Researcher: The target is EndoU nuclease from Pseudarcicella hirudinis, possibly just one domain of it: MEHIVSGHMNGGSRVSSLKSLFPDYMSERQVNSAIRNAYKNVTEKLQTQGDRILLRGTTDSGLNIEMWLNTNTKTIETAYPIY

The starting binder is a nanobody: EVQLQASGGGLVQAGGSLRLSCAASRSLSDFVIMGWYRQAPGKQRELVASIVRPGSTDYPDSVKGRFAISRDNAENTVYLQMNSLKPEDTAVYYCNTYDDDIQQFWGQGTQVTVSS

Structure prediction before any mutation:
Amino acid sequence: MEHIVSGHMNGGSRVSSLKSLFPDYMSERQVNSAIRNAYKNVTEKLQTQGDRILLRGTTDSGLNIEMWLNTNTKTIETAYPIY
Amino acid sequence: EVQLQASGGGLVQAGGSLRLSCAASRSLSDFVIMGWYRQAPGKQRELVASIVRPGSTDYPDSVKGRFAISRDNAENTVYLQMNSLKPEDTAVYYCNTYDDDIQQFWGQGTQVTVSS
Repeated sequence: MEHIVSGHMNGGSRVSSLKSLFPDYMSERQVNSAIRNAYKNVTEKLQTQGDRILLRGTTDSGLNIEMWLNTNTKTIETAYPIY
Repeated sequence: EVQLQASGGGLVQAGGSLRLSCAASRSLSDFVIMGWYRQAPGKQRELVASIVRPGSTDYPDSVKGRFAISRDNAENTVYLQMNSLKPEDTAVYYCNTYDDDIQQFWGQGTQVTVSS
């Protein structure tokens, strides 16, 4: 998942814009790793909206994450924890 | 480097059944999402069934209750059971997978034709 939360272009990492949705103690690297881990541990597909698929997964540490997969770009465009 | 071989299409009368198969060149445990899409002439490709790695399935309302996705991990094969077929189910059907790195793989299409 090298490009899951960062855009295909360098610089303005999408992880930085998502970080505020995650616990304050998590770095950008930890947020990216958590999202990748939740994707690999997907538990269900919740919706399909055009080119986008809503997935739910659970990290090894038990954090539940919802993720929007863009099937055109093959990236996770946004993600947020579920408490 | 993933190969998906879809088969099982054909001509069937309305109300009939078909089972499609999608044989993968790798273990199905390598895929996070597996699914079946269809495309009728002049229409966009649409998802008709999906199964995620733990086994949860999902279907659009148009086929829910008539179509069932399943898999056989020992044979590296994903199936689509299609029952109560209607002429509007006529389409080319494609299997599709995503791996751990969100790489997408497609099988070649198999034609399903439902006569009235």

How does it sit on the target?

Modeller: All the structures and binding outcomes here come from computation, not measurement. Numbering runs sequentially along each chain, without an antibody scheme.

In the binder's CDR1 loop, V32 rests against target Y39 and V42, and I33 against target L55. In CDR2, V52 meets target V42 and E44, P54 touches target V42, and R53 hydrogen-bonds to the backbone of target K40. Target K45 lies against binder S50 and forms a salt bridge with binder D58.

In CDR3, Y98 touches target L69, D99 makes a backbone hydrogen bond to target Y39, and D100 leans on target K40. Binder I102 sits among target Y39, L69, K74 and I76, with binder Q104 also reaching that lysine.

Researcher: What does P54S do in CDR2?

Modeller: Predicted binding is improved, and this candidate becomes the incumbent, the design that further mutations build on. Proline rested on target V42, whereas serine lies against target T43 and hydrogen-bonds to its backbone. Proline has no hydrogen-bond donor, so the new bond plausibly explains the gain.

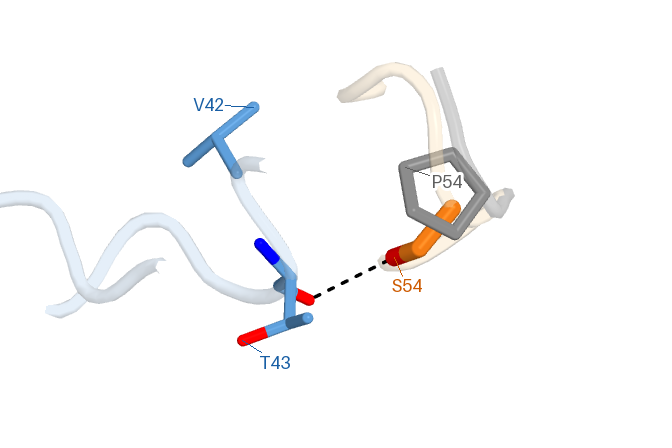
P54S beside target V42 and T43, with the old side chain gray, the new one orange and target residues blue. Throughout, dashed lines are the polar contacts of just the one model drawn; the text follows the consensus of the predictions, so the two can differ.

Researcher: And Y98W in CDR3?

Modeller: It is a far better predicted binder, so the incumbent now carries P54S/Y98W. In the preceding design the tyrosine touches target T71, while tryptophan spans target L69, T71 and K74. Its broader ring probably covers more of the leucine and the lysine's hydrocarbon stem. Binder L47 and D58 also settle against target K45.

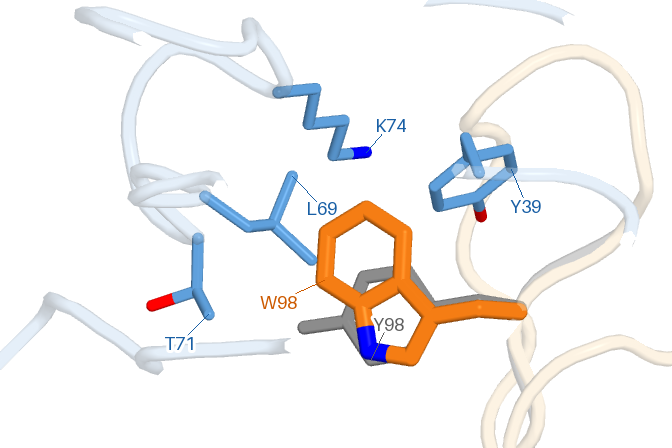
Y98W with target Y39, L69, T71 and K74.

Researcher: What about V32A/S50D?

Modeller: The calculation strongly disfavors the pair. Alanine keeps target Y39 but no longer reaches V42, while aspartate adds a salt bridge to target K45. Binder V52 loses target T43 and E44, and binder L47 loses target K45. Lost packing may outweigh the new charge pair, though neither mutation can be blamed separately.

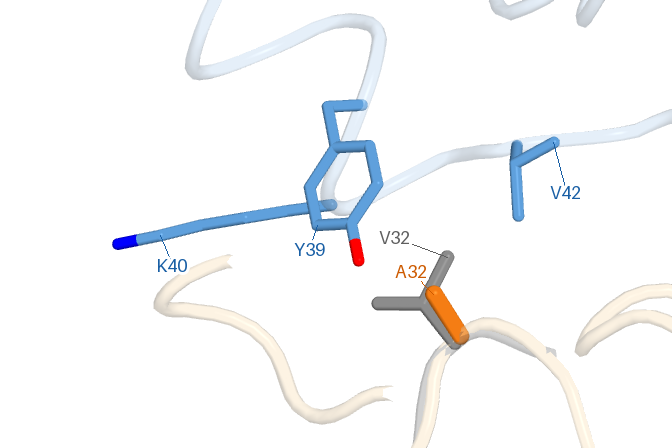
V32A with target Y39, K40 and V42.

Researcher: How does V32P/I102P fare?

Modeller: Predicted binding is reduced. Both prolines touch target Y39, but position 32 gives up target V42 and position 102 gives up target I76. Binder L47 and D58 also stop packing against target K45. Backbone hydrogen bonds appear from binder S54 to target V42 and from binder D100 and D101 to target R36, but apparently do not repay the lost hydrophobic contact.

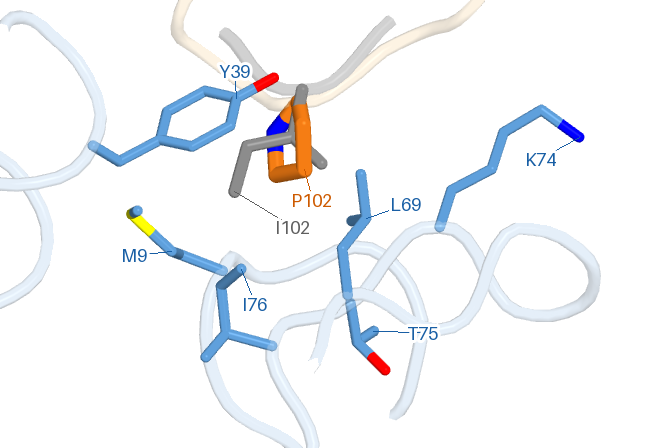
I102P with nearby target residues including Y39, K74 and I76.

Researcher: And S50E/I102L?

Modeller: This is a poorer predicted binder than the incumbent. Glutamate forms a salt bridge with target K45, and leucine retains target Y39 and I76 but loses K74. Binder S56 gains target E44, while binder L47 and V52 part from target K45 and T43, respectively. Either mutation could contribute to the cost.

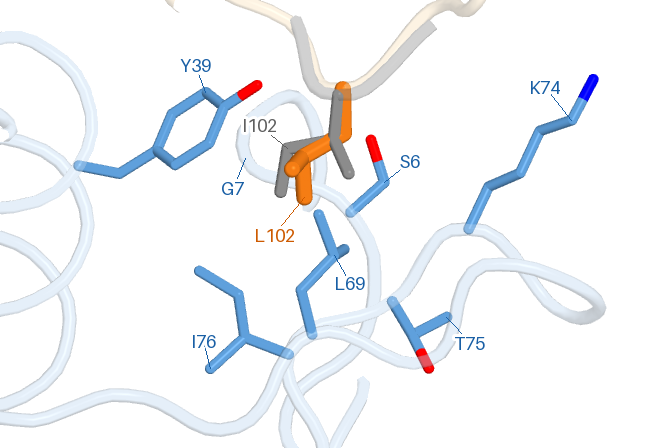
I102L with nearby target residues including Y39, K74 and I76.

Researcher: What happens with V52T in CDR2?

Modeller: It is disfavored by the calculation. Threonine has nearly valine's shape, keeps target V42, T43 and E44, and adds a hydrogen bond to the T43 backbone. The contacts alone do not explain the drop. Perhaps stripping water from the hydroxyl costs more than the bond returns.

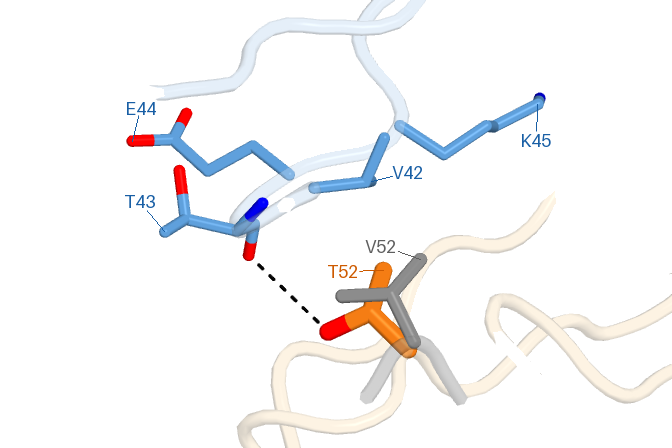
V52T with target V42, T43, E44 and K45.

Researcher: What about I33Y/V52G?

Modeller: Predicted binding is greatly reduced. The isoleucine lay against target L55 and the valine along target V42 to E44, but this candidate cannot be placed reliably, so there are no new contacts to read. Tyrosine might crowd the interface, and glycine might leave a hollow.

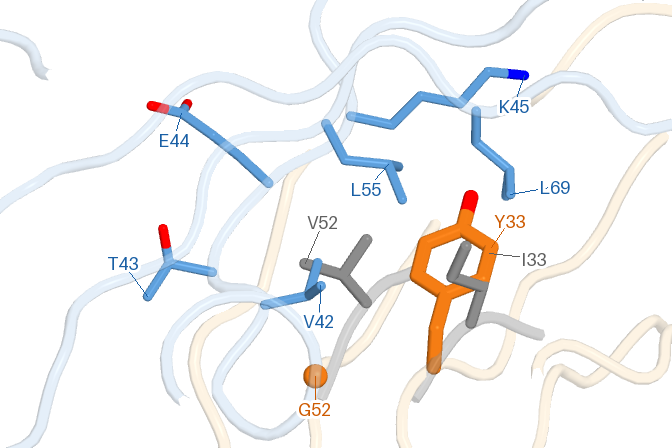
I33Y/V52G with target V42 to K45, L55 and L69.

Researcher: How does V32I do in CDR1?

Modeller: It gives a poorer predicted binder. Isoleucine keeps valine's contacts with target Y39 and V42 and also reaches K40, so no lost contact accounts for this. The extra carbon may fit awkwardly in a space that valine already fills.

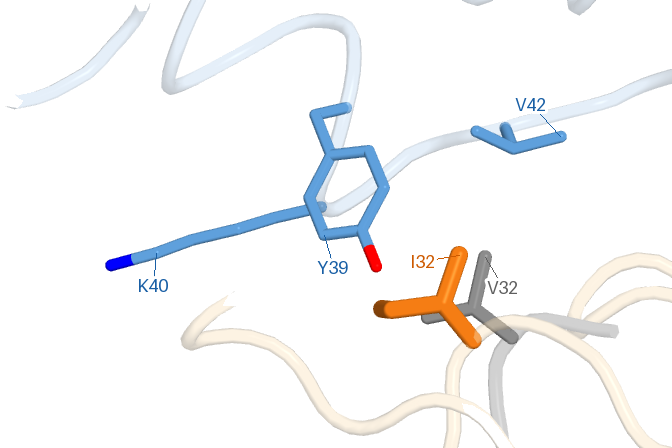
V32I with target Y39, K40 and V42.

Researcher: And V32F at the same position?

Modeller: That is heavily disfavored. Where valine sat against target Y39 and V42, phenylalanine yields no trustworthy bound arrangement. Together with the isoleucine result, this suggests limited room, with a rigid ring harder to accommodate than an extra carbon.

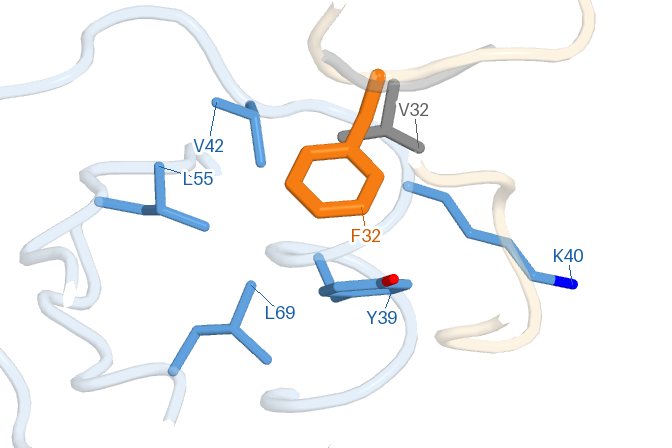
V32F with target Y39, K40, V42, L55 and L69.

Researcher: What does S54N do?

Modeller: Predicted binding is essentially unchanged, and serine stays. Asparagine still touches target T43 but lacks the hydrogen bond to its backbone, and binder L47 slips off target K45. That tempers the earlier explanation of P54S: contact with target T43, or relief from proline's rigidity, may matter more than the bond itself.

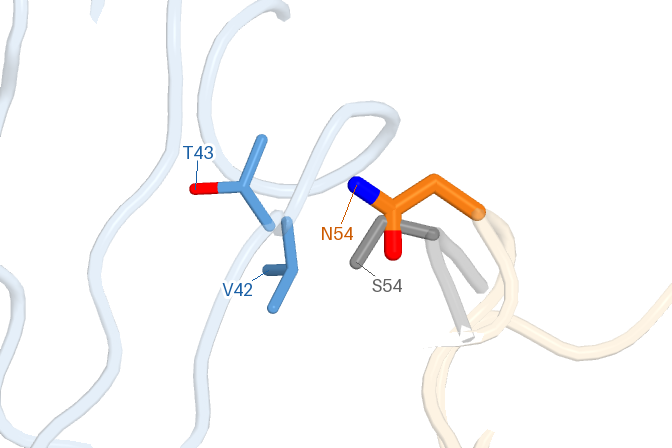
S54N with target V42 and T43.

Researcher: And S56R, further along CDR2?

Modeller: The calculation has no clear preference, so the mutation is not kept. Serine only grazes target T43 and E44, whereas arginine lies against E44 and forms a salt bridge with it. At what appears to be the interface rim, competition from water may leave that pairing worth little.

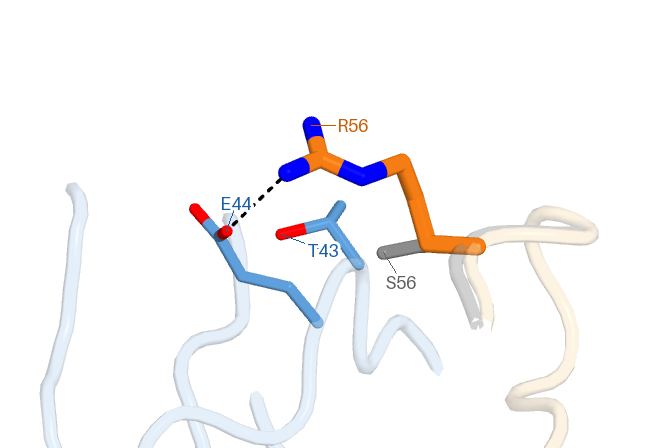
S56R with target T43 and E44.

Researcher: What about I33A in CDR1?

Modeller: It is a far poorer predicted binder. Isoleucine made a hydrophobic contact with target L55, and with alanine the nanobody has no dependable placement. A methyl group is probably too short to reach that leucine, though the isoleucine could also support the binder's own loops.

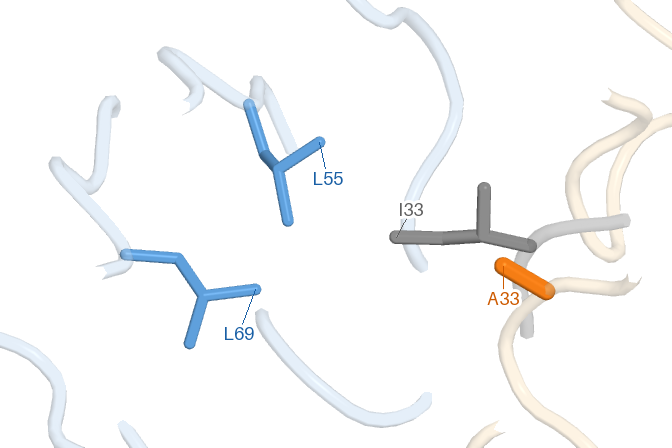
I33A with target L55 and L69.

Researcher: How does I102R/Q104S fare in CDR3?

Modeller: The calculation favors it, and both mutations join P54S/Y98W in the incumbent. Arginine keeps target Y39 and I76, plausibly through its long hydrocarbon stem, but leaves K74. Serine now rests against target K74, where glutamine only brushed T71 and K74. Binder L47 loses target K45. The two positions may share this surface more comfortably, but the credit belongs to the pair.

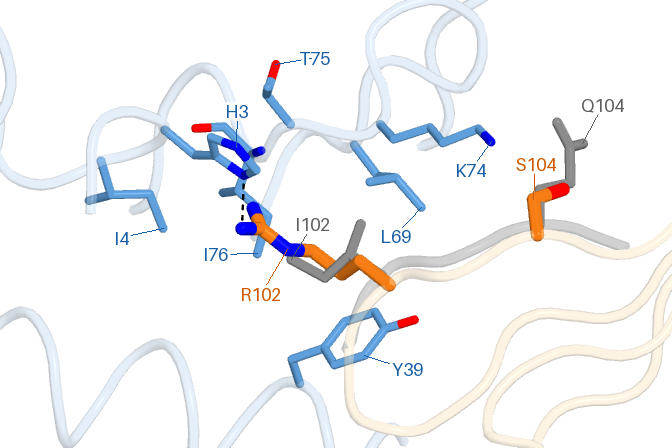
I102R/Q104S with nearby target residues including Y39, K74 and I76.

Researcher: What does the charge reversal D58R do?

Modeller: Predicted binding is sharply reduced. Aspartate lay against target K45 and formed a salt bridge with it. Arginine instead touches target L46 and hydrogen-bonds to the backbone of K45 and L46. Those bonds apparently cannot compensate for losing the bridge and placing a positive charge beside a lysine.

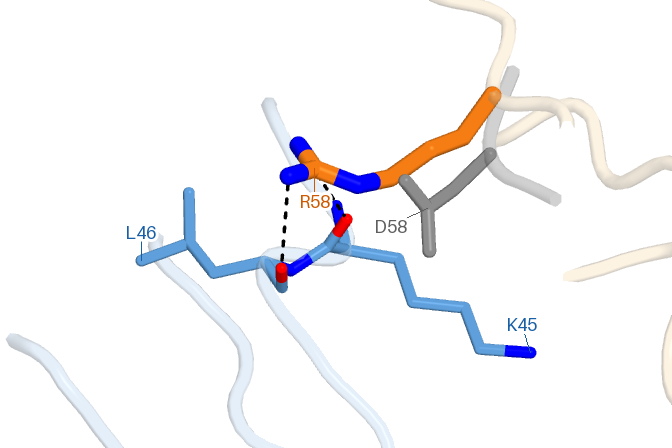
D58R with target K45 and L46.

Researcher: And V52W?

Modeller: This candidate is strongly disfavored. Tryptophan keeps target V42, T43 and E44, extends to K45 and L55, and hydrogen-bonds to the T43 backbone. However, binder I33 loses target L55, binder S54 loses its bond to target T43, and binder D58 no longer packs against target K45. The large ring seems to win its contacts by displacing its neighbours.

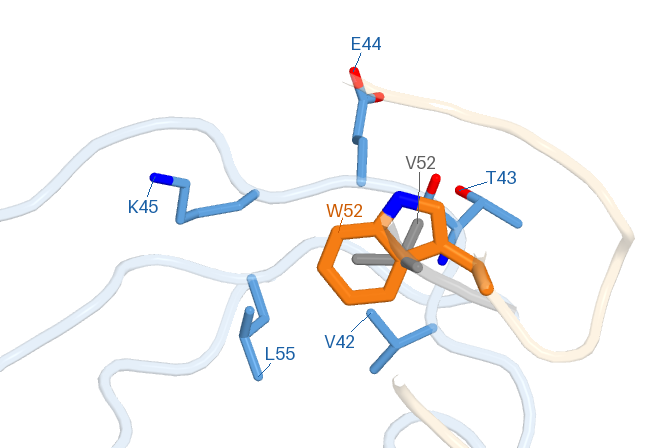
V52W with target V42 to K45 and L55.

Researcher: What about S56Q/R102G?

Modeller: The result is a poorer predicted binder. Glutamine goes beyond serine's glancing contact, resting on target E44 and hydrogen-bonding to the backbone of target K45. Glycine gives up arginine's packing on target Y39 and I76 and merely skims E2, H3 and Y39. That loss is a plausible cause, although the mutations are not separated.

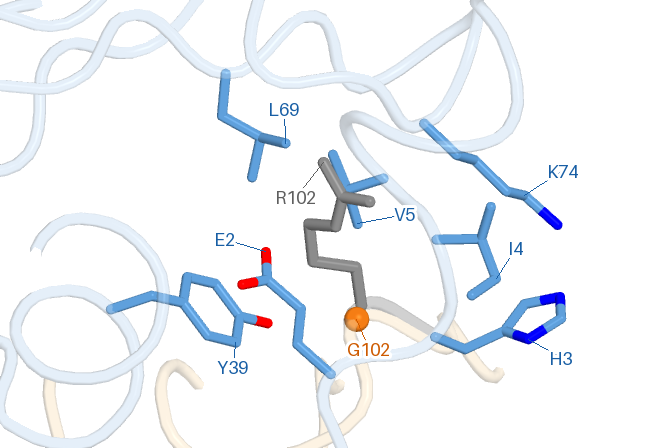
R102G with nearby target residues including E2, H3 and Y39.

Researcher: How does S50N do in CDR2?

Modeller: Predicted binding is reduced. In the incumbent, serine hardly reaches target K45, while asparagine presses against it and forms a hydrogen bond. These added contacts do not explain the decline. Possibly a larger side chain intrudes on a lysine already paired with binder D58.

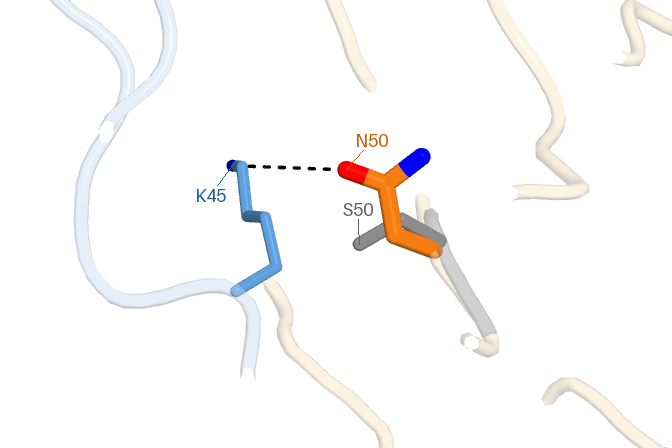
S50N with target K45.

Researcher: And S50Y?

Modeller: The calculation disfavors it by a wide margin. Tyrosine replaces serine's faint touch with packing against target K45 and a hydrogen bond to its backbone. Crowding is again a reasonable inference, since the ring needs much more space than serine.

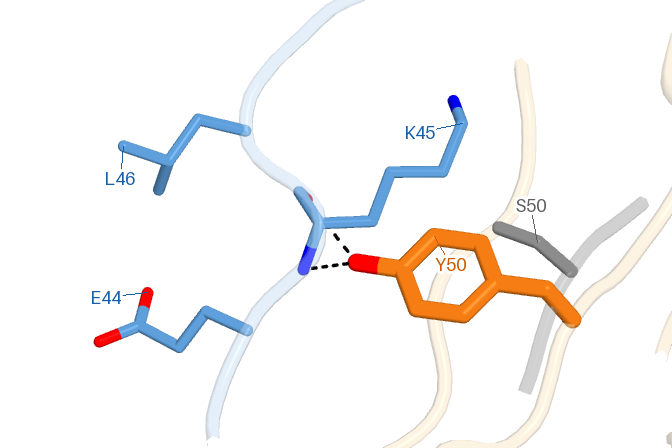
S50Y with target E44, K45 and L46.

Researcher: What about S50E by itself?

Modeller: It is a much poorer predicted binder. Unlike serine, glutamate sits firmly against target K45 and forms a salt bridge, but binder V52 loses target T43. The same loss accompanies both earlier candidates with an acid here. This suggests that even a complementary charge unsettles the neighbouring CDR2 packing.

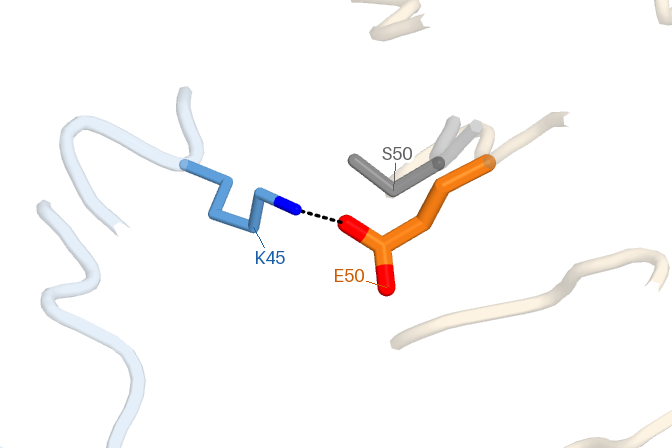
S50E with target K45.

Researcher: Which design comes out best overall?

Modeller: The incumbent carrying P54S/Y98W/I102R/Q104S is a far better predicted binder than the start, and its interface is modelled with confidence. Its sequence is: EVQLQASGGGLVQAGGSLRLSCAASRSLSDFVIMGWYRQAPGKQRELVASIVRSGSTDYPDSVKGRFAISRDNAENTVYLQMNSLKPEDTAVYYCNTWDDDRQSFWGQGTQVTVSS

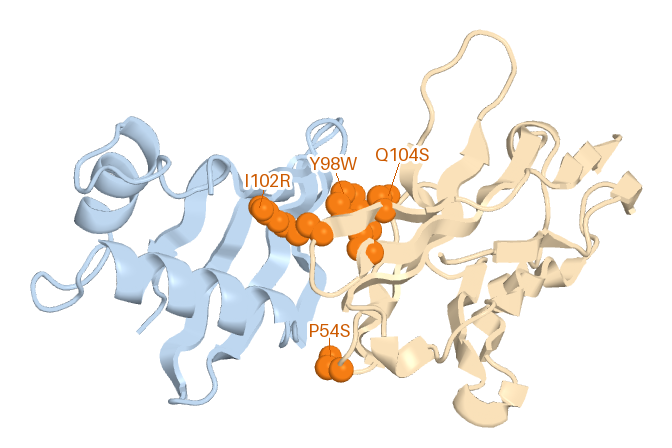
The whole final complex, with the target pale blue, the binder pale orange and side chains that differ from the start as orange spheres.

Researcher: So what does this target want from a binder?

Modeller: The predictions favor a broad aromatic side chain at binder position 98, where tryptophan covers target L69, T71 and K74. They also favor closely sized aliphatic residues: binder V32 on target Y39 and V42, binder I33 on target L55, and binder V52 along target V42 to E44.

Around these, they prefer an acid at binder position 58 for target K45, and a small polar residue at 54, serine or asparagine, against target T43. Binder R102 and S104 are favored together, covering target Y39, I76 and K74. Binder R53, D99 and D100 also contact the target helix at Y39 and K40, but no candidate tests them.

The predictions argue against enlarging binder S50 or V32, trimming I33, making V52 polar or bulky, and reversing the charge of D58. An added salt bridge from binder position 56 makes little difference. On this surface, extra hydrogen bonds and charge pairs often fail to improve predicted binding, especially when they disturb packing that is already there.